The target was an unannotated protein from an unclassified Lentimonas, or possibly one domain of it.

Target sequence: MNSTASDIHGHKVIEMMVASGDQYSTERLQAAIDETFGAESKFCTCEEDHLSSKELIELLWTKGKFIGTKDAFTFDTEHKSDCHG

Starting nanobody, numbered sequentially along the chain: QVQLQESGGGLVQAGGSLRLSCAASGNIRTFLTMGWYRQAPGKEREFVASINILGDTDYADSVKGRFTISRDNAKNTVYLQMNSLKPEDTAVYYCAVSFTFLEPGSEEYDYWGQGTQVTVSS

Every structure and outcome here reflects how a prediction model saw the interface, and none was measured in a laboratory.

The first variant carried phenylalanine in place of Gly55 in the nanobody's CDR2 and serine in place of Phe101 in its CDR3, a pair predicted to be damaging. Neither it nor the starting design had a reliable placement on the target, so contacts could not explain the difference. The starting design remained the baseline.

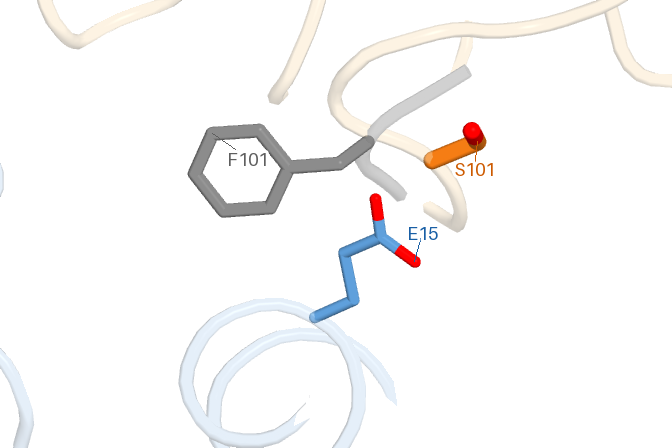
Serine in place of Phe101 near target Glu15, with the old binder laid onto the new pose; old side chains are gray, new ones orange and target residues blue. Each close-up shows one of several predicted models, with close polar atoms joined by dashes; a bond that most other predictions lack is treated as absent in the text.

Serine in place of Asp56 in CDR2, together with threonine in place of Phe101, was predicted to destabilize the complex. The pair removed a charge and an aromatic ring, but the binding mode was still uncertain and neither replacement could be singled out. Both were dropped.

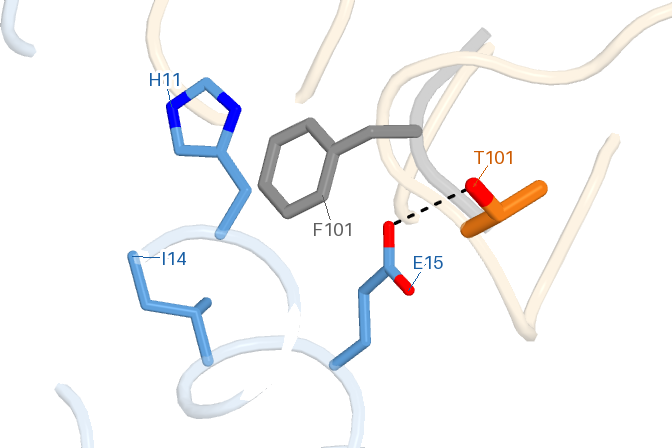
Threonine in place of Phe101, with target His11, Ile14 and Glu15.

Arginine in place of Thr100 in CDR3 was predicted to be tolerated. Whereas the threonine had no dependable position against the target, the arginine lay against target Glu15. Despite their opposite charges, no salt bridge appeared, and the baseline kept its threonine.

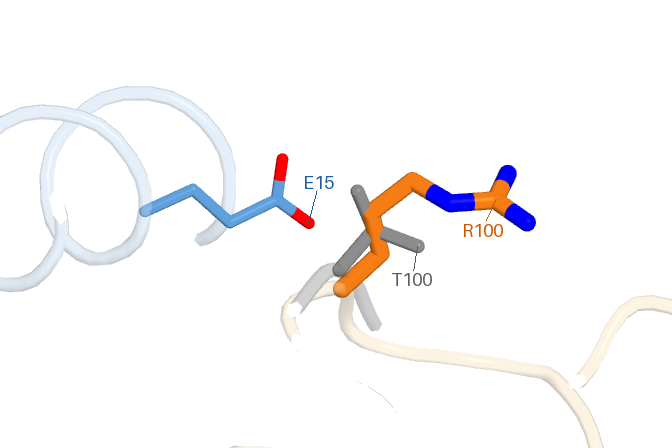
Arginine in place of Thr100, with target Glu15.

Isoleucine in place of Leu32 in CDR1, combined with leucine in place of Gly55, was predicted to stabilize the complex greatly. A defined binding mode emerged, with Ile32 resting on Glu15 and Val18 in the target's helical region and Leu55 on His79 in a target loop. Isoleucine branches closer to the backbone than leucine and may have fitted the helical surface better, while leucine supplied a nonpolar side chain where glycine had none. Their separate contributions were unknown, and both entered the new baseline.

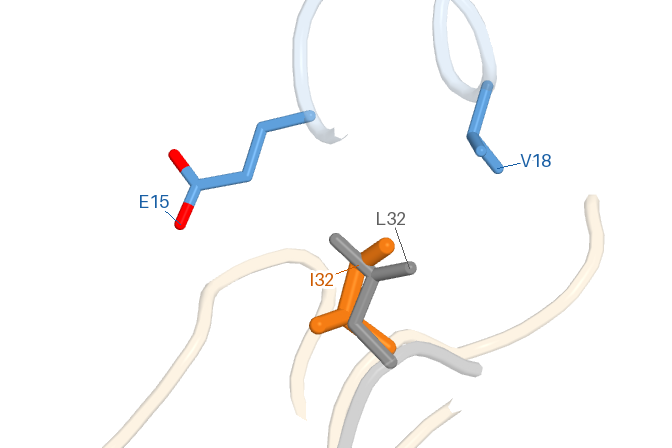
Isoleucine in place of Leu32, with target Glu15 and Val18.

Glutamate in place of Leu54 in CDR2 was predicted to be advantageous. The leucine had lain against target Lys65 and Phe75. The glutamate instead formed a salt bridge with Lys65 and a hydrogen bond to His11, and it also settled against target Ser81, the two backbones sharing a hydrogen bond. A carboxylate probably suited the neighboring lysine and histidine better than a hydrocarbon did. Glu54 was carried forward.

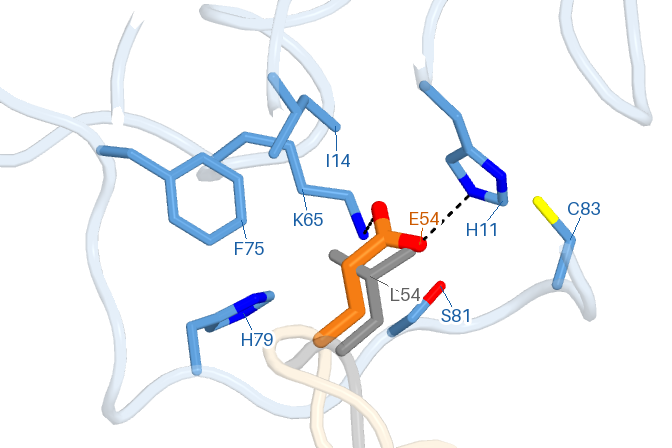
Glutamate in place of Leu54, with target His11, Ile14, Lys65, Phe75, His79, Ser81 and Cys83.

With leucine in place of Phe101, the prediction was of severe damage. The phenylalanine had covered target His11, Ile14 and Glu15 and made a backbone hydrogen bond with Glu15, whereas the variant could not be placed with confidence. Nonpolar character alone was apparently insufficient on this helical patch, which seemed to need the broad, flat ring. Phe101 was retained.

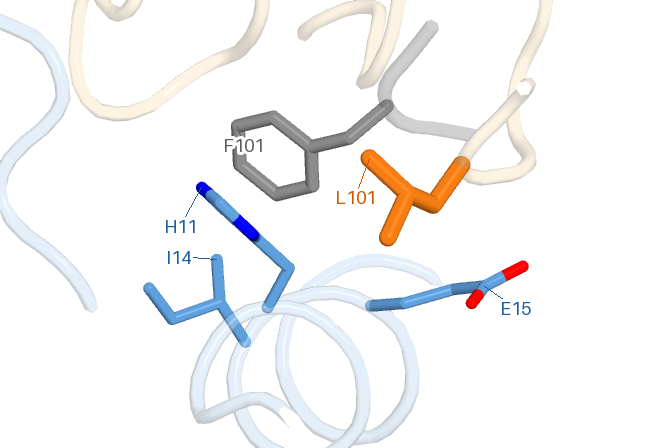
Leucine in place of Phe101, with target His11, Ile14 and Glu15.

Serine in place of Phe101, this time alone, was predicted to destabilize the complex strongly. The ring's contacts with target His11, Ile14 and Glu15 gave way to an undefined binding mode. A small polar side chain presumably left that surface uncovered, and the replacement was discarded.

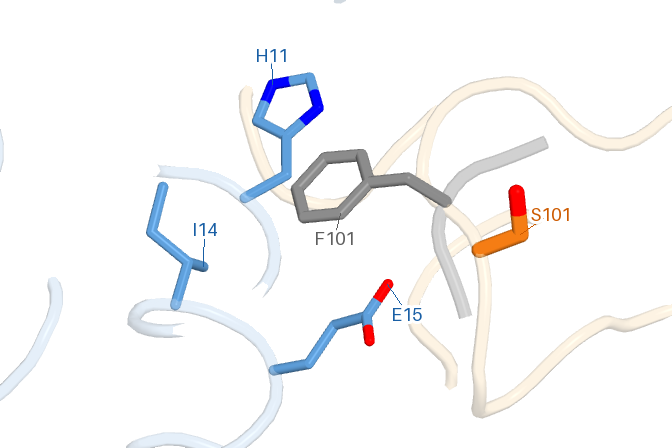
Serine in place of Phe101, laid onto the earlier design's pose, with target His11, Ile14 and Glu15.

A variant with phenylalanine in place of Ile53 in CDR2 was predicted to be highly damaging. The isoleucine had nestled against target Val18, Phe75 and Thr77, where helical and loop residues met, and with phenylalanine no reliable arrangement was found. The site was largely nonpolar, but perhaps too confined for a rigid ring. Ile53 stayed.

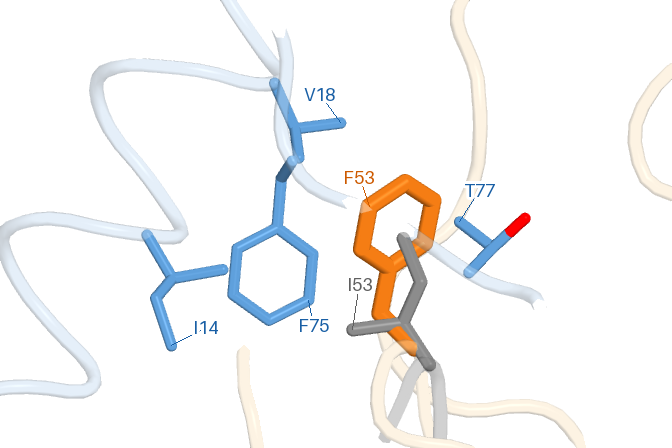
Phenylalanine in place of Ile53, with target Ile14, Val18, Phe75 and Thr77.

Arginine in place of Glu103 in CDR3 reversed a charge and was predicted to leave stability essentially unchanged. The glutamate had only grazed Gly85 at the end of the target chain, and the arginine found no lasting partner. The position seemed too peripheral for its charge to matter, and the baseline stood.

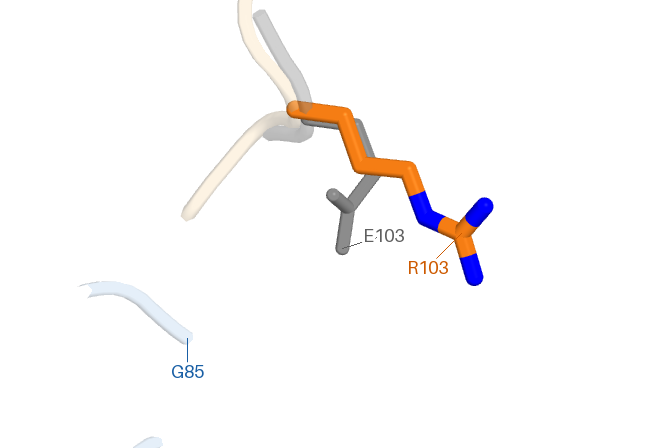
Arginine in place of Glu103, with target Gly85.

Substantial destabilization was predicted for methionine in place of Ile32. Like the isoleucine, the methionine lay on target Glu15 and Val18, although the binder's Ile53 lost touch with Val18. These small differences did not account for so large an effect. Possibly the flexible, unbranched chain braced the interface less well than compact isoleucine, which was kept.

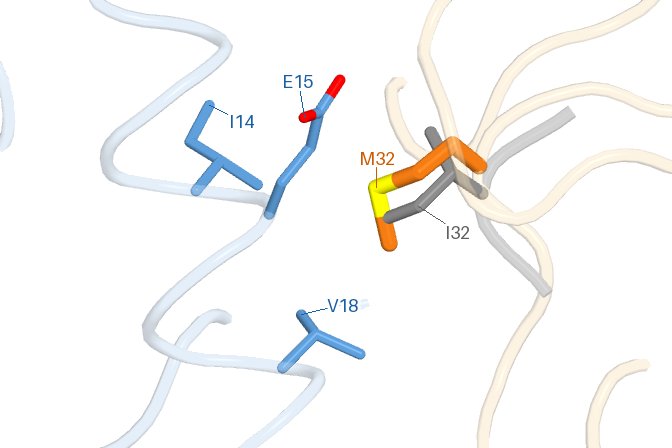
Methionine in place of Ile32, with target Ile14, Glu15 and Val18.

Tyrosine in place of Arg29 in CDR1 was predicted to be very damaging. The arginine had merely brushed target Ala19, yet the variant had no trustworthy placement, so lost contact was a poor explanation. A stiff ring may have been harder to accommodate than a flexible, charged chain, or may have altered the shape of CDR1. It was not adopted.

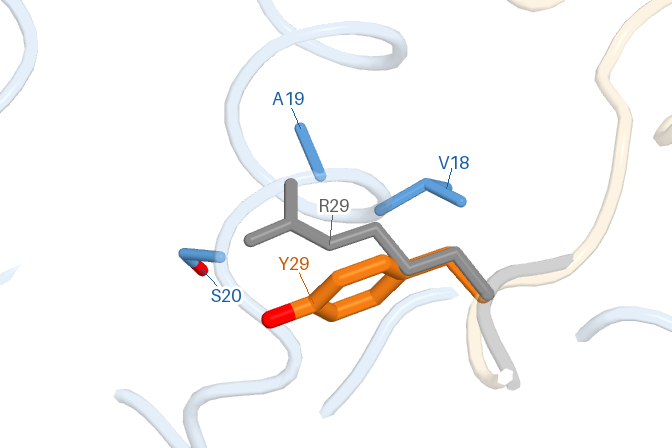
Tyrosine in place of Arg29, laid onto the earlier design's pose, with target Val18, Ala19 and Ser20.

The variant bearing only threonine in place of Phe101 was predicted to be far less stable in complex than the baseline. As with leucine and serine, the defined fit over target His11, Ile14 and Glu15 disappeared. Threonine's methyl group was probably no substitute for an aromatic face, and Phe101 again remained.

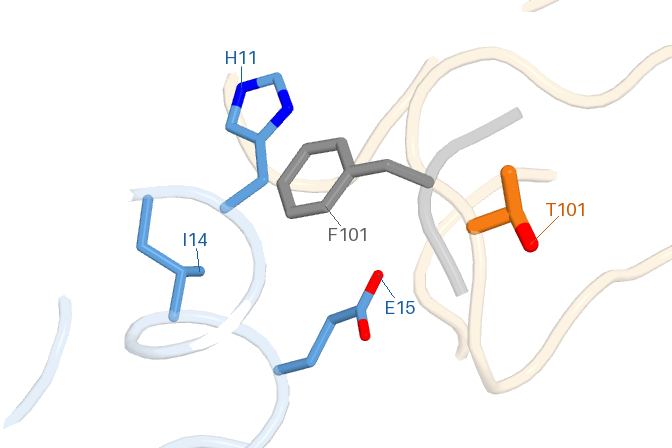
Threonine in place of Phe101, laid onto the earlier design's pose, with target His11, Ile14 and Glu15.

Tyrosine in place of Asp58 in CDR2 was predicted to stabilize the complex. Neither residue made persistent contact with the target, but elsewhere the binder's Asp56 gained a salt bridge to target Lys80, while Ile53 drew away from Val18. The benefit was therefore probably indirect, perhaps a shift in CDR2 that brought Asp56 within reach of the lysine. This variant became the baseline.

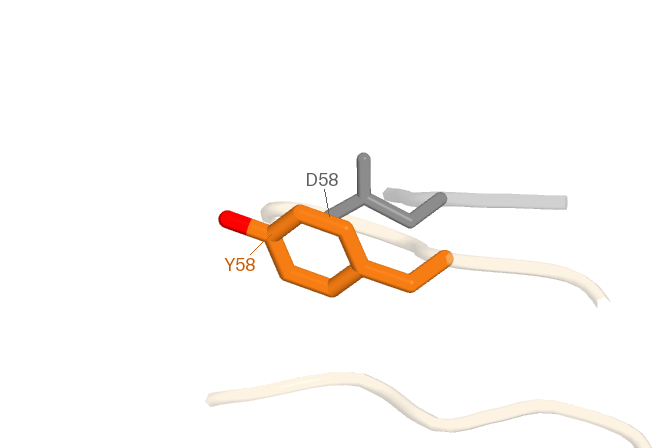
Tyrosine in place of Asp58, with no target residue close enough to be drawn.

Lysine in place of Arg29 and glycine in place of Asp56 were together predicted to be damaging. Arg29 lay against target Ala19 in this baseline, and the lysine scarcely reached it. Gly56 gave up the salt bridge to Lys80 and only skimmed target His84. Backbone hydrogen bonds appeared from Glu54 to target Ser81 and from Leu55 to Lys80, but the binder's Thr30 left Val18 and Leu55 left His79. The missing salt bridge was a plausible cause, though the pair alone could not establish this. Neither replacement was kept.

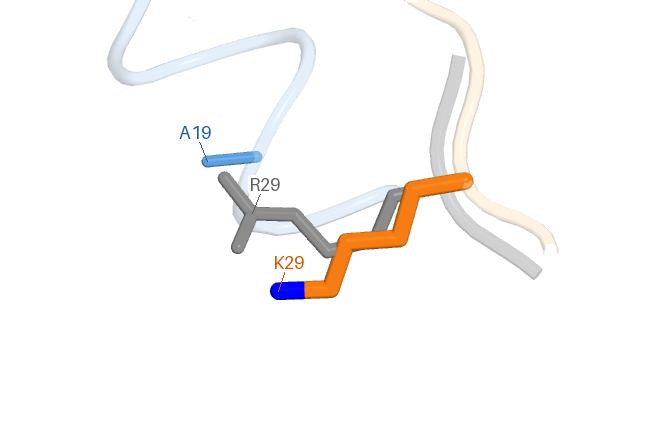
Lysine in place of Arg29, from the paired variant, with target Ala19.

On its own, lysine in place of Arg29 was predicted to be tolerated. Contact with target Ala19 again became marginal, without evident cost, so either flexible, basic side chain appeared to serve. This pointed to Gly56 as the likelier source of the preceding loss. The baseline kept Arg29.

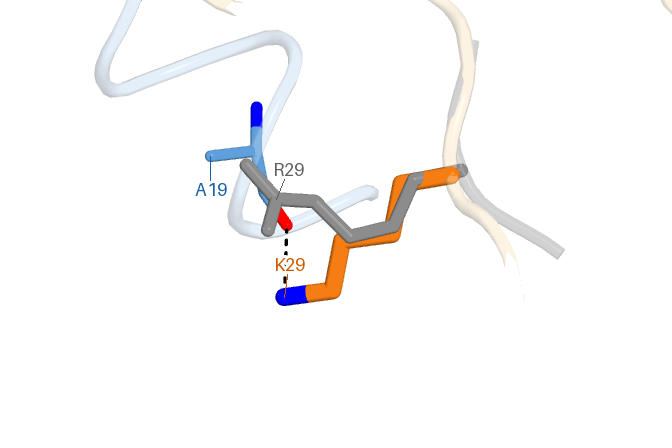
Lysine in place of Arg29 alone, with target Ala19.

For arginine in place of Ile32, the complex was predicted to be severely destabilized. The isoleucine's fit against target Glu15 and Val18 was lost, with no credible arrangement to replace it. Although arginine could in principle pair with Glu15, this result and that for methionine suggested that the site required a compact nonpolar shape. Ile32 was retained.

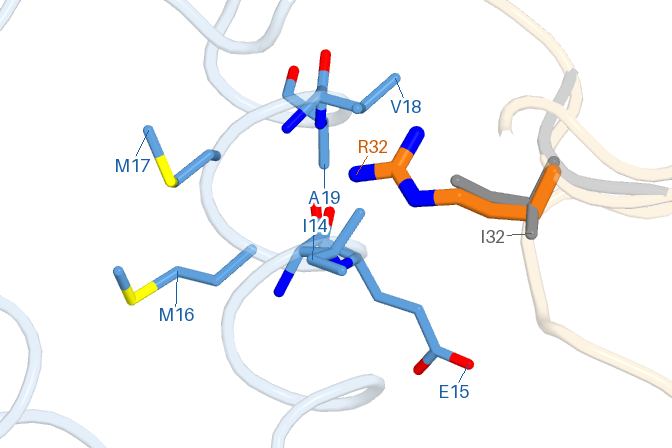
Arginine in place of Ile32, laid onto the earlier design's pose, with target Ile14, Glu15, Met16, Met17, Val18 and Ala19.

Tryptophan in place of Asp56 was predicted to destabilize the complex. The salt bridge to target Lys80 was exchanged for ring contacts with Lys80 and Cys83, while Ile53 regained Val18 and Thr30 lost it. Both the glycine and the tryptophan variants had removed the negative charge, which suggested that pairing with the lysine mattered more than bulk. Asp56 stayed.

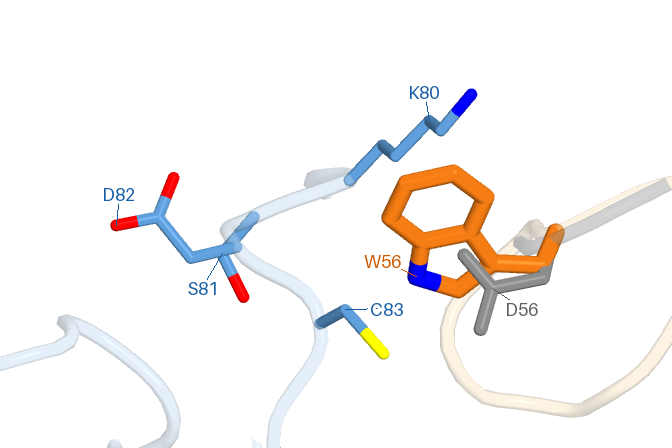
Tryptophan in place of Asp56, with target Lys80, Ser81, Asp82 and Cys83.

Proline in place of Glu54 was predicted to be highly damaging. The bonds to target His11 and Lys65 vanished, and the proline rested on His79, Lys80 and Ser81 instead. The binder's Asp56 moved against Ser81 and hydrogen-bonded to its backbone, and framework Asn73 bonded to target Glu78. However, Thr30 lost Val18, Ile32 lost Glu15 and Leu55 lost His79. Removing the carboxylate and constraining the backbone probably shifted the binder away from its helical contacts, and the replacement was rejected.

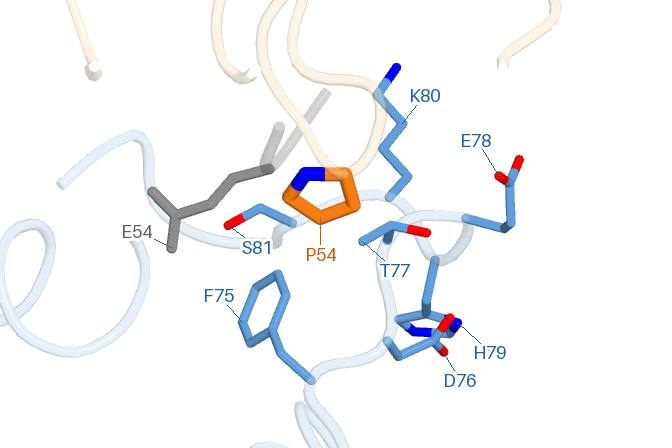
Proline in place of Glu54, with target Phe75, Asp76, Thr77, Glu78, His79, Lys80 and Ser81.

The best design overall thus carried isoleucine in place of Leu32, glutamate in place of Leu54, leucine in place of Gly55 and tyrosine in place of Asp58. Its interface was confidently modelled, and its complex was predicted to be far more stable than that of the starting design.

Final sequence: QVQLQESGGGLVQAGGSLRLSCAASGNIRTFITMGWYRQAPGKEREFVASINIELDTYYADSVKGRFTISRDNAKNTVYLQMNSLKPEDTAVYYCAVSFTFLEPGSEEYDYWGQGTQVTVSS

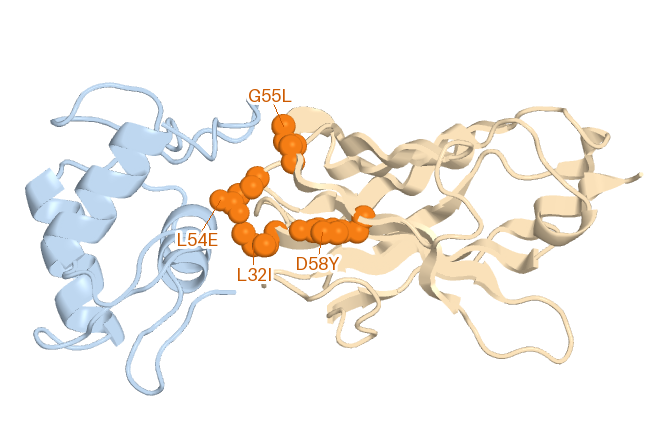
The whole final complex, with the target pale blue, the binder pale orange and the side chains that differ from the start as orange spheres.

On the target's helical surface, the predictions favored an aromatic ring at binder position 101 over His11, Ile14 and Glu15, and a compact, branched isoleucine at 32 against Glu15 and Val18. Arg29, Thr30 and Thr100 bordered these, touching target Ala19, Val18 and Glu15 respectively. Along the target's loops, the favored design placed Ile53 on Phe75 and Thr77 and Leu55 on His79 and Lys80, with Asn73 hydrogen-bonded to the backbone of Thr77. Acidic side chains were preferred at 54, facing target Lys65 and His11, and at 56, facing Lys80, while Tyr58 appeared to help without touching the target. Lysine at 29 and, in earlier baselines, arginine at 100 or 103 made little difference. The predictions argued against smaller, nonaromatic residues at 101, long flexible chains at 32, rings at 29 or 53, proline at 54, and removal of the negative charges that met the target's lysines.